Scientist: Which surface does the binder cover on this target, a tail assembly chaperone from Gammaproteobacteria?

Colleague: A mostly helical one, with a nonpolar stretch bordered by polar and charged side chains. All the structures and binding outcomes here are computational estimates, and none has been measured.

Scientist: The target sequence is MAKTPKSKETQKASTTQEDSNTPEVPKPTKVSLLDVKAGSLVSEIRDDTVSFYHNGEEFEVDIRIKQLPFEVTDDLHKRMNNKEDVTFEWISKALVDDKGDRLFTEQQVRDTFVQAMGSAIFDKVWGLDNIKKAVEKEAAKKKKVS

The starting minibinder, 66 residues long, is SEDDRLFRRLFDLFLERARNWFKHNRGSSAVEEMKRRMLDLVQLMIDVWPAHRDEAEEARRYVEGQ

This is the structural model for those sequences.
């Protein structure tokens, strides 16, 4: 008797049918208004890695990106649509340290980021990949519906 | 329609971000790789919204000319 059974199989899925492997569209994630009031969505932090070239050499840096509140991103979008350069400000608000605290001031971004690094980071912050994922989600929907 | 509004939102956002990226990265060695990523995304948008092909082709030409 060399096997020990897993003792933690407590899925009160008694009324649930999810893990059933049915080919369903992804269901929305529920969030409570109490969690929203506590800032759970806007405090979300994601890790990413950017690569950039500087003087012919490729560099790689790991970053942490904080989800900014709607008021902040709405303001930045409006100003960018009005041709204001918000790149440094947006980066400075989105990059955080291990504790989730803002890592750089806007002036530090202006003074210490070489252009290639700033551009690569801003690509992750403004979300080219997020646009791609949104388009891919629609592509998947159309294939299943039509 | 909802489909047209979603295309409009995502396409306008893409195009504005692309213009800003090239403005700040003109002459960079990263331009060719970014162009390839942007062109792949434009093609995906065309595949998803074929009714908007003519407009999305303008974005393709813009990116190709960078």
């Amino acid at each position: 008797m060399a096997k020990t059974p897993k003792s933690k199989e407590t899925q009160k899925a008694s009324t649930t049918q999810e893990d059933s492997n049915t080919p369903e569209v992804p269901k929305p994630t529920k969030v409570s208004l109490l969690d929203v009031k506590a800032g759970s969505l806007v405090s979300e932090i994601r890790d990413d890695t950017v690569s950039f070239y500087h003087n012919g050499e490729e560099f790689e840096v790991d970053i942490r990106i904080k989800q900014l509140p709607f008021e902040v991103t709405d303001d930045l979008h409006k100003r960018m649509n009005n041709k204001e350069d918000v790149t440094f400000e947006w980066i400075s608000k989105a990059l955080v340290d291990d504790k989730g605290d803002r890592l750089f001031t806007e002036q530090q971004v202006r003074d210490t980021f070489v252009q290639a690094m700033g551009s690569a980071i801003f690509d992750k912050v403004w979300g080219l990949d997020n646009i791609k994922k949104a388009v891919e989600k629609e592509a998947a929907k159309k294939k299943k519906v039509s | 329609s909802e489909d047209d509004r979603l295309f409009r939102r995502l396409f306008d956002l893409f195009l504005e971000r692309a213009r800003n990226w090239f403005k700040h990265n003109r002459g960079s060695s990263a331009v060719e790789e970014m162009k390839r990523r942007m062109l792949d995304l434009v093609q995906l948008m065309i595949d998803v919204w074929p009714a908007h092909r003519d407009e999305a082709e303008e974005a393709r030409r813009y990116v190709e000319g960078q």

How do they meet?

Colleague: Two binder helices lie across the target's L128, I131, A134 and V135, and the binder's R37 forms salt bridges with the target's D123 and D129. Each variant is compared with the parent, the best design so far.

Scientist: The binder's N25 hydrogen-bonds to the target's S119, and its L41 rests on I131, K132 and V135. True or false: N25->L/L41->D would boost affinity.

Colleague: False; predicted affinity falls sharply, and no reliable pose emerges. Losing a hydrogen bond and putting a charge against nonpolar residues could both contribute.

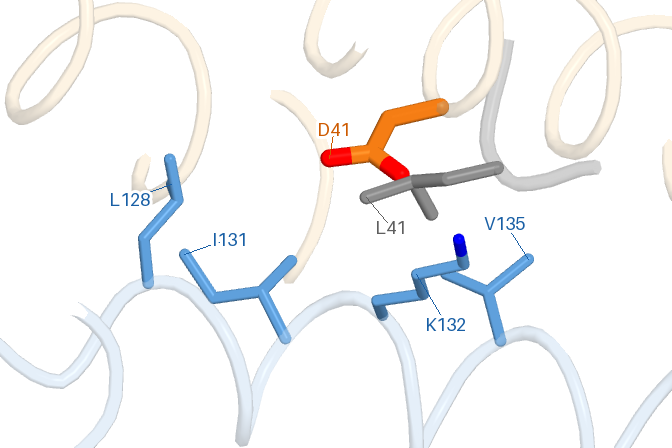
L41->D beside the target's L128, I131, K132 and V135, with the old side chain gray, the new one orange and target residues blue. Each close-up shows one of several predicted models, with close polar atoms joined by dashes; the text counts only contacts that most of the models share.

Scientist: The binder's loop residue G27 has no stable contact, and M45 in its second helix touches the target's V135. With G27->K/M45->F, would binding suffer?

Colleague: No, predicted binding improves greatly, and this becomes the parent. K27 lies against the target's Y53, F45 covers I131 and V135, and the binder's N25 now hydrogen-bonds to the backbone of Y53 and A116. Fuller nonpolar packing and a better seated loop may both help.

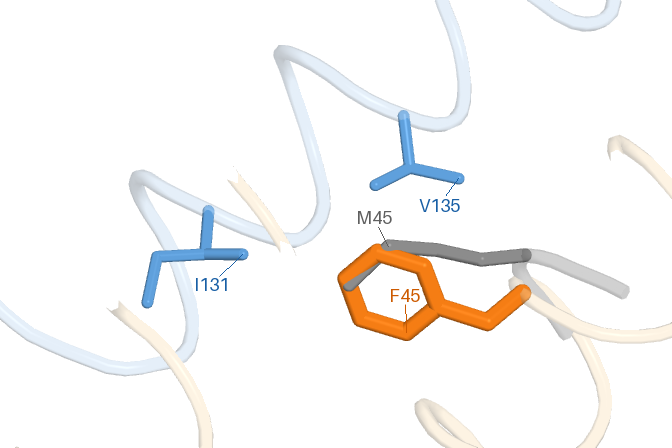
M45->F with the target's I131 and V135.

Scientist: In the binder's first helix, R17 now leans on the target's F122, and N20 hydrogen-bonds to S119. How does R17->K/N20->D alter the interaction?

Colleague: It is greatly diminished in the prediction. The binder shifts, K17 moves to the target's W126, and D20 only grazes M80, N81 and W126. This pair alone can't tell us which change is responsible.

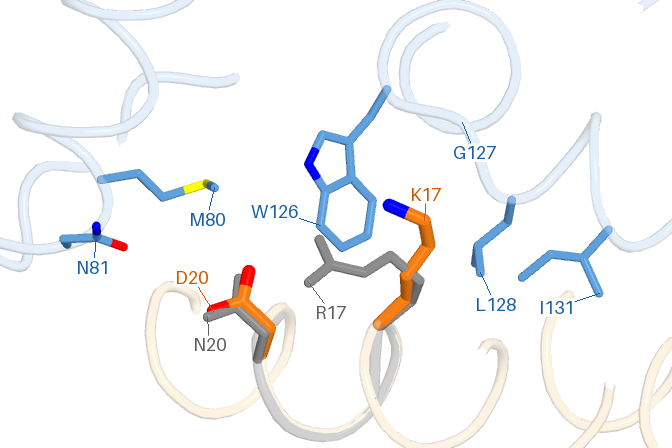
R17->K/N20->D, with the old binder laid onto the new pose, near the target's M80, N81 and W126.

Scientist: Is N20->D by itself, at that same S119 contact, expected to increase affinity?

Colleague: Yes, an increase is expected, and it joins the parent. D20 keeps the bond to the target's S119, and a carboxylate may accept it more strongly than an amide. That points to R17->K as the trouble in the previous pair.

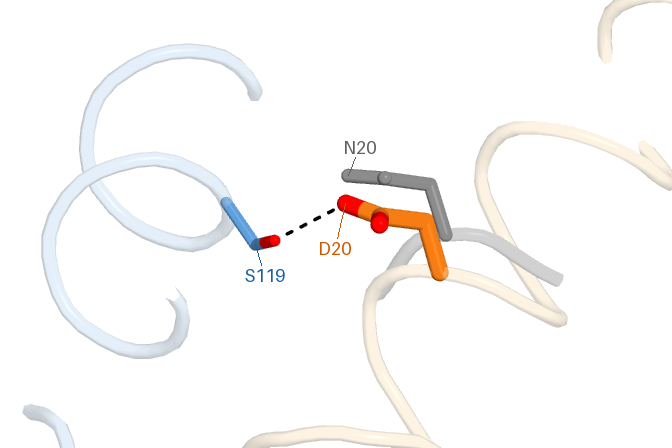
N20->D with the target's S119.

Scientist: The binder's R17 still touches the target's F122, and its W49 covers V135 and E138. Can I order R17->K/W49->F without worrying about losing binding?

Colleague: No, predicted binding drops steeply. F49 retains only E138, K17 settles on W126 and I131, and the shifted binder loses its D20 bond to S119. Lysine may be a poor substitute for arginine's flat guanidinium group against F122, though the smaller ring at 49 could also matter.

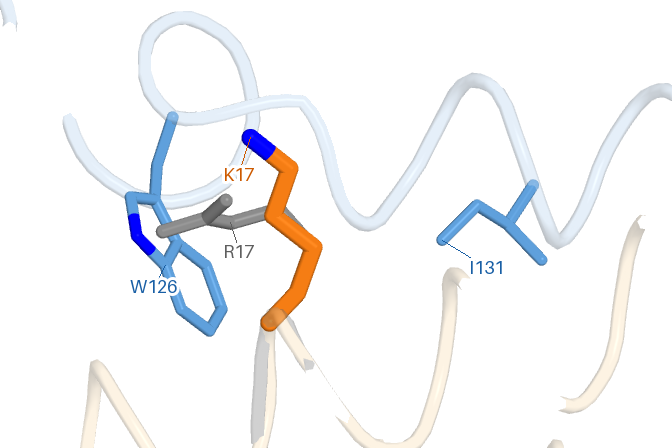
R17->K, with the old binder laid onto the new pose, beside the target's W126 and I131.

Scientist: The binder's R9 lies against the target's N81, and L13 against M80 and W126. True or false: R9->E/L13->A would raise affinity.

Colleague: True, predicted affinity goes up, and both changes are carried forward. E9 hydrogen-bonds to N81, while A13 touches W126 and I131. The new bond may help, or alanine may let the helix nestle closer; their effects aren't separated.

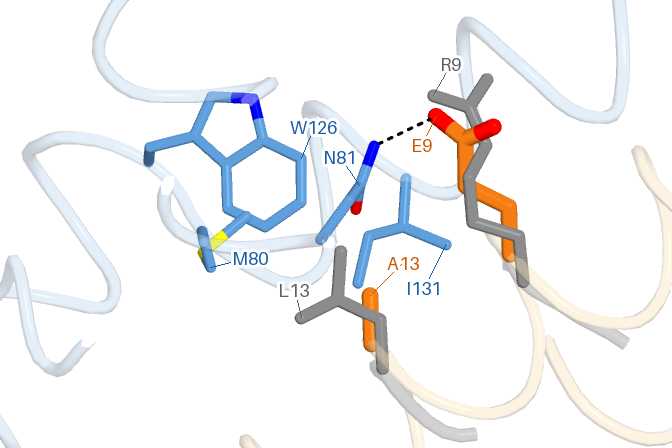
R9->E/L13->A with the target's M80, N81, W126 and I131.

Scientist: The binder's L41 sits on the target's I131 and K132. Would binding suffer with L41->E?

Colleague: Yes, badly, according to the prediction. E41 reaches L128 and hydrogen-bonds to the backbone of K132, but leaves I131. A nearby lysine apparently doesn't compensate for putting a charge in a largely nonpolar spot.

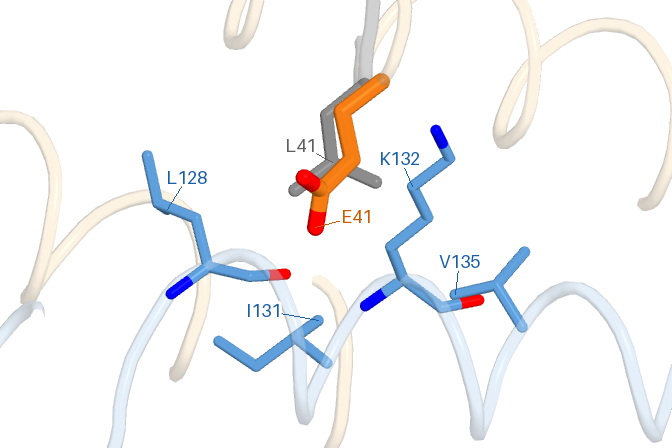
L41->E among the target's L128, I131, K132 and V135.

Scientist: The binder's D20 bonds to the target's S119, and K27 rests on Y53. What does D20->E/K27->G do to the interaction?

Colleague: The modelled interaction is much weaker. Both new residues barely reach the target, and the binder's N25 loses its bonds to the Y53 and A116 backbone. Glutamate may be too long for the serine bond, while glycine may loosen the loop.

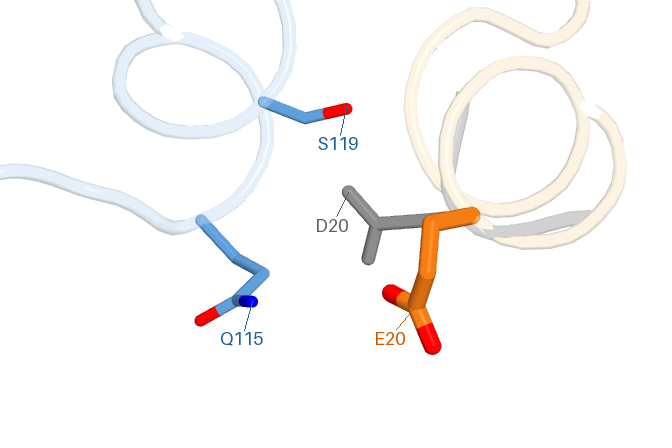
D20->E near the target's Q115 and S119.

Scientist: Is R17->E, replacing the arginine on the target's F122, expected to increase affinity?

Colleague: No; a large decrease is expected. E17 ends up against the target's G127, L128 and I131, and the binder shifts, breaking D20's bond to S119. Since lysine also left F122, I infer that arginine's shape matters along with its charge.

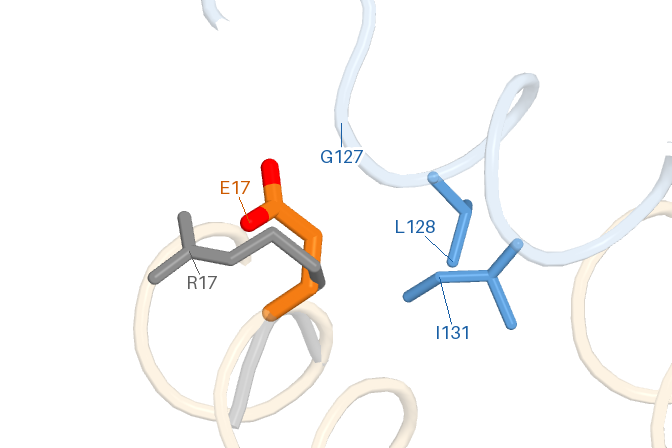
R17->E, with the old binder laid onto the new pose, beside the target's G127, L128 and I131.

Scientist: The binder's N25 touches the target's F52 and A116 and bonds to the Y53 and A116 backbone, while L44 contacts V135. Can I order N25->P/L44->F without risking binding?

Colleague: No, a heavy loss is predicted. F44 touches V135 and E136, but P25 contacts only Y53, and the binder's S28 and S29 lose their hydrogen bonds to the target's E58. Proline lacks asparagine's amide and may distort the helix end, although F44 could share the blame.

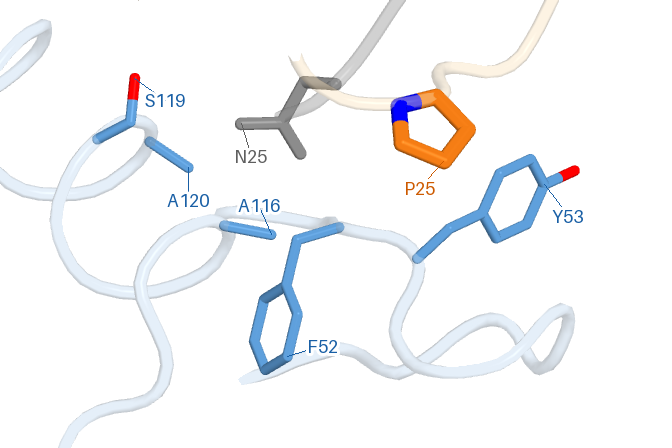
N25->P near the target's F52, Y53 and A116.

Scientist: The binder's W21 just brushes the target's S119 and A120, and K27 lies on Y53. True or false: W21->F/K27->G would boost affinity.

Colleague: False; computed affinity goes far down. The binder moves, F21 meets the target's R46, and G27 has no lasting contact. Both variants restoring glycine lose ground, hinting that K27 is useful, but neither isolates it.

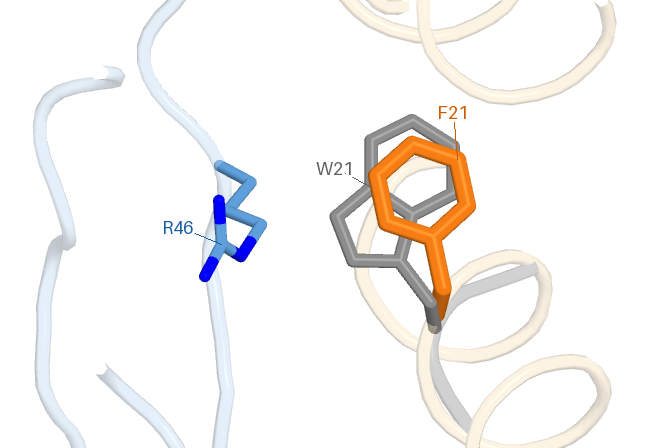
W21->F, with the old binder laid onto the new pose, beside the target's R46.

Scientist: If K27->L/L44->N were made, where the binder touches the target's Y53 and V135 respectively, would binding suffer?

Colleague: Yes, it is predicted to weaken. L27 still meets Y53, but N44 only skims K132, V135 and E136. Lost nonpolar cover over V135 is a plausible cause, despite a new salt bridge from the binder's D40 to K132.

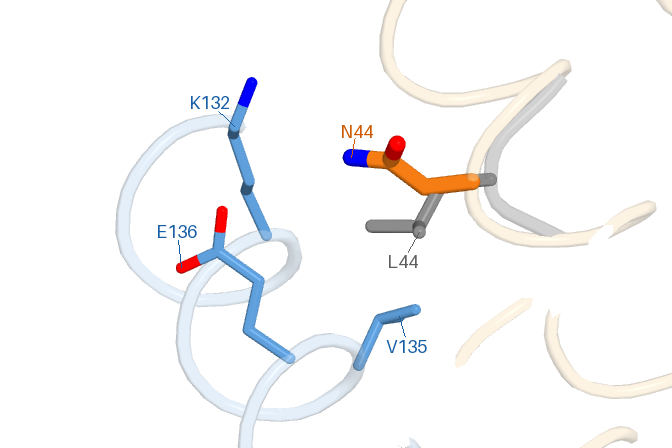
L44->N near the target's K132, V135 and E136.

Scientist: The binder's A13 touches the target's W126 and I131, and N25 holds the Y53 and A116 backbone. How does A13->L/N25->D alter the interaction?

Colleague: It is predicted to be greatly diminished. L13 adds contact with the target's M80, but D25 loses the backbone bonds, and S28 and S29 in the binder's loop release E58. Aspartate can't donate hydrogen bonds as asparagine does, which may explain it, though the bulk at 13 could contribute.

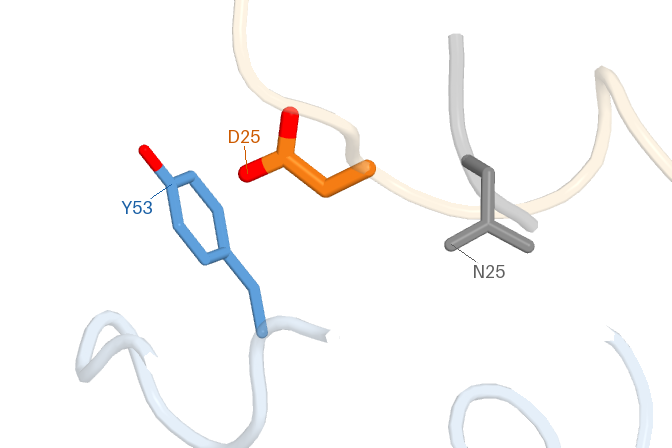
N25->D, with the old binder laid onto the new pose, beside the target's Y53.

Scientist: Is N25->W alone, in that spot by the target's F52, Y53 and A116, expected to raise affinity?

Colleague: No; a steep decrease is expected. W25 lies on the target's Q115, G118 and S119 instead, and the displaced binder loses its R17 contact with F122. The spot seems to need a compact amide, which none of the replacements offers.

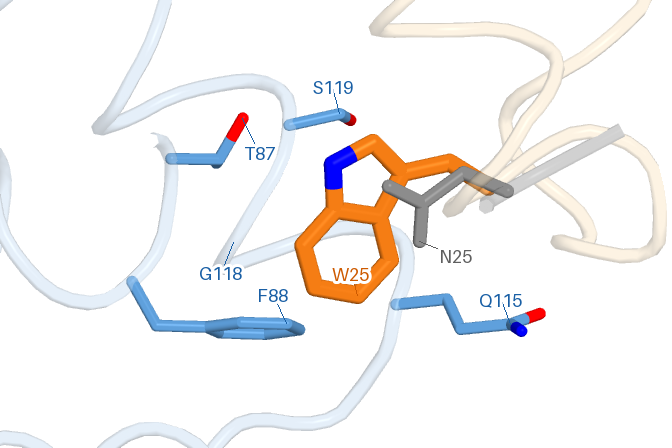
N25->W, with the old binder laid onto the new pose, near the target's Q115, G118 and S119.

Scientist: The binder's H24 rests on the target's Q115 and A116, and W21 grazes S119 and A120. Can I order W21->F/H24->T and count on keeping binding?

Colleague: No, predicted binding falls a long way. The pose changes, leaving F21 on the target's W126 and T24 scarcely reaching M80. Threonine may be too short to replace histidine. Both variants with F21 shift, but tryptophan's faint target contacts don't explain why.

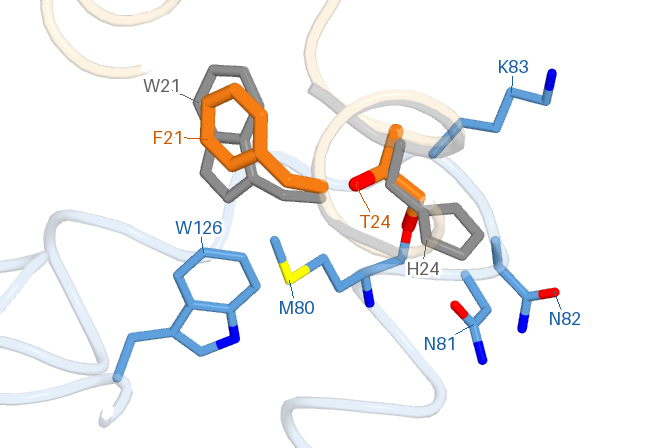
W21->F/H24->T, with the old binder laid onto the new pose, near the target's M80 and W126.

Scientist: The binder's L10 covers the target's A134 and V135, and F14 covers L128 and I131. True or false: L10->R/F14->Q would improve affinity.

Colleague: False; modelled affinity drops sharply. R10 finds no consistent partner, and Q14 touches W126 and I131 but leaves L128. Both changes put polar groups on the nonpolar stretch, which probably suits neither.

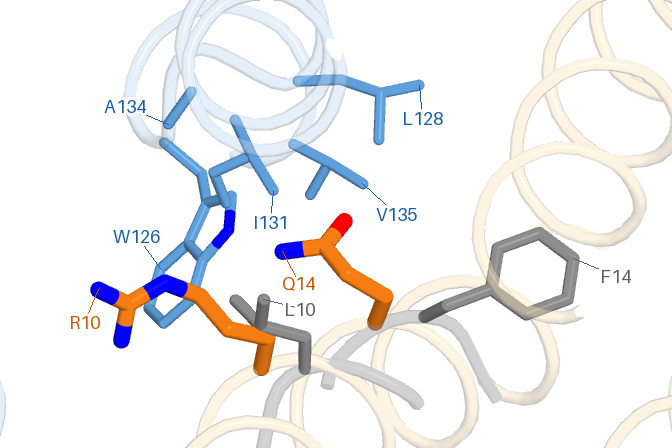
L10->R/F14->Q with the target's W126, L128, I131, A134 and V135.

Scientist: The binder's E9 hydrogen-bonds to the target's N81, and A13 meets W126 and I131. Would E9->L/A13->S hurt binding?

Colleague: Yes, severely, in the prediction. L9 touches N81 without the hydrogen bond, and S13 keeps I131 but loses W126. Leucine can't satisfy a polar partner, and serine's hydroxyl may suit its nonpolar neighbors poorly; either could be responsible.

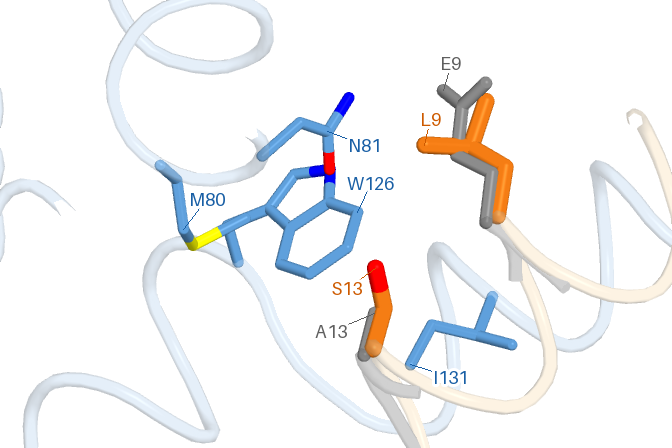
E9->L/A13->S near the target's N81, W126 and I131.

Scientist: How does L41->M, at the binder's contact with the target's I131 and K132, affect the interaction?

Colleague: The computed interaction is much diminished. M41 keeps both contacts and adds L128, yet the binder shifts and loses its hold on F122, S119 and, through A13, W126. With the acidic replacements also faring poorly, this suggests leucine's branched shape matters as well as its nonpolar character.

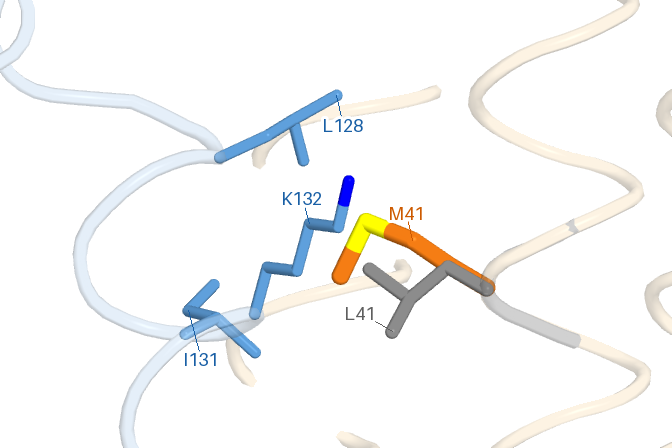
L41->M, with the old binder laid onto the new pose, beside the target's L128, I131 and K132.

Scientist: Which design comes out best overall?

Colleague: The one carrying R9->E/L13->A/N20->D/G27->K/M45->F, with a confidently modelled interface and far better predicted binding than the start.

Its sequence is SEDDRLFRELFDAFLERARDWFKHNRKSSAVEEMKRRMLDLVQLFIDVWPAHRDEAEEARRYVEGQ

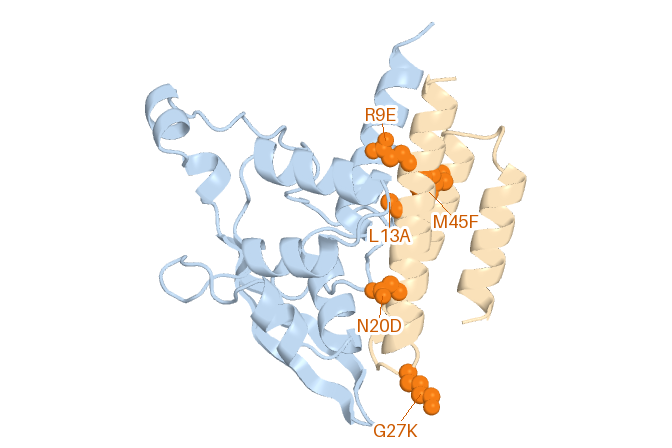
The whole final complex, with the target pale blue, the binder pale orange and side chains that differ from the start as orange spheres.

Scientist: So what does this target want from a binder?

Colleague: The predictions favor nonpolar cover over the target's L128, I131, A134 and V135, supplied by the binder's L10, F14, L41, L44, F45 and W49, with a small A13 beside W126. Around that, they favor the binder's R17 on F122, D20 bonded to S119 and N25 bonded to the Y53 and A116 backbone. The best design also pairs its E9 with N81, H24 with Q115, K27 with Y53, S28 and S29 with E58, and R37 with D123 and D129.

They argue against polar or charged groups on the nonpolar stretch, and against replacing the binder's R17, N25 or L41, even with similar residues. Support for individual choices at most other positions is less certain, because those changes come in pairs.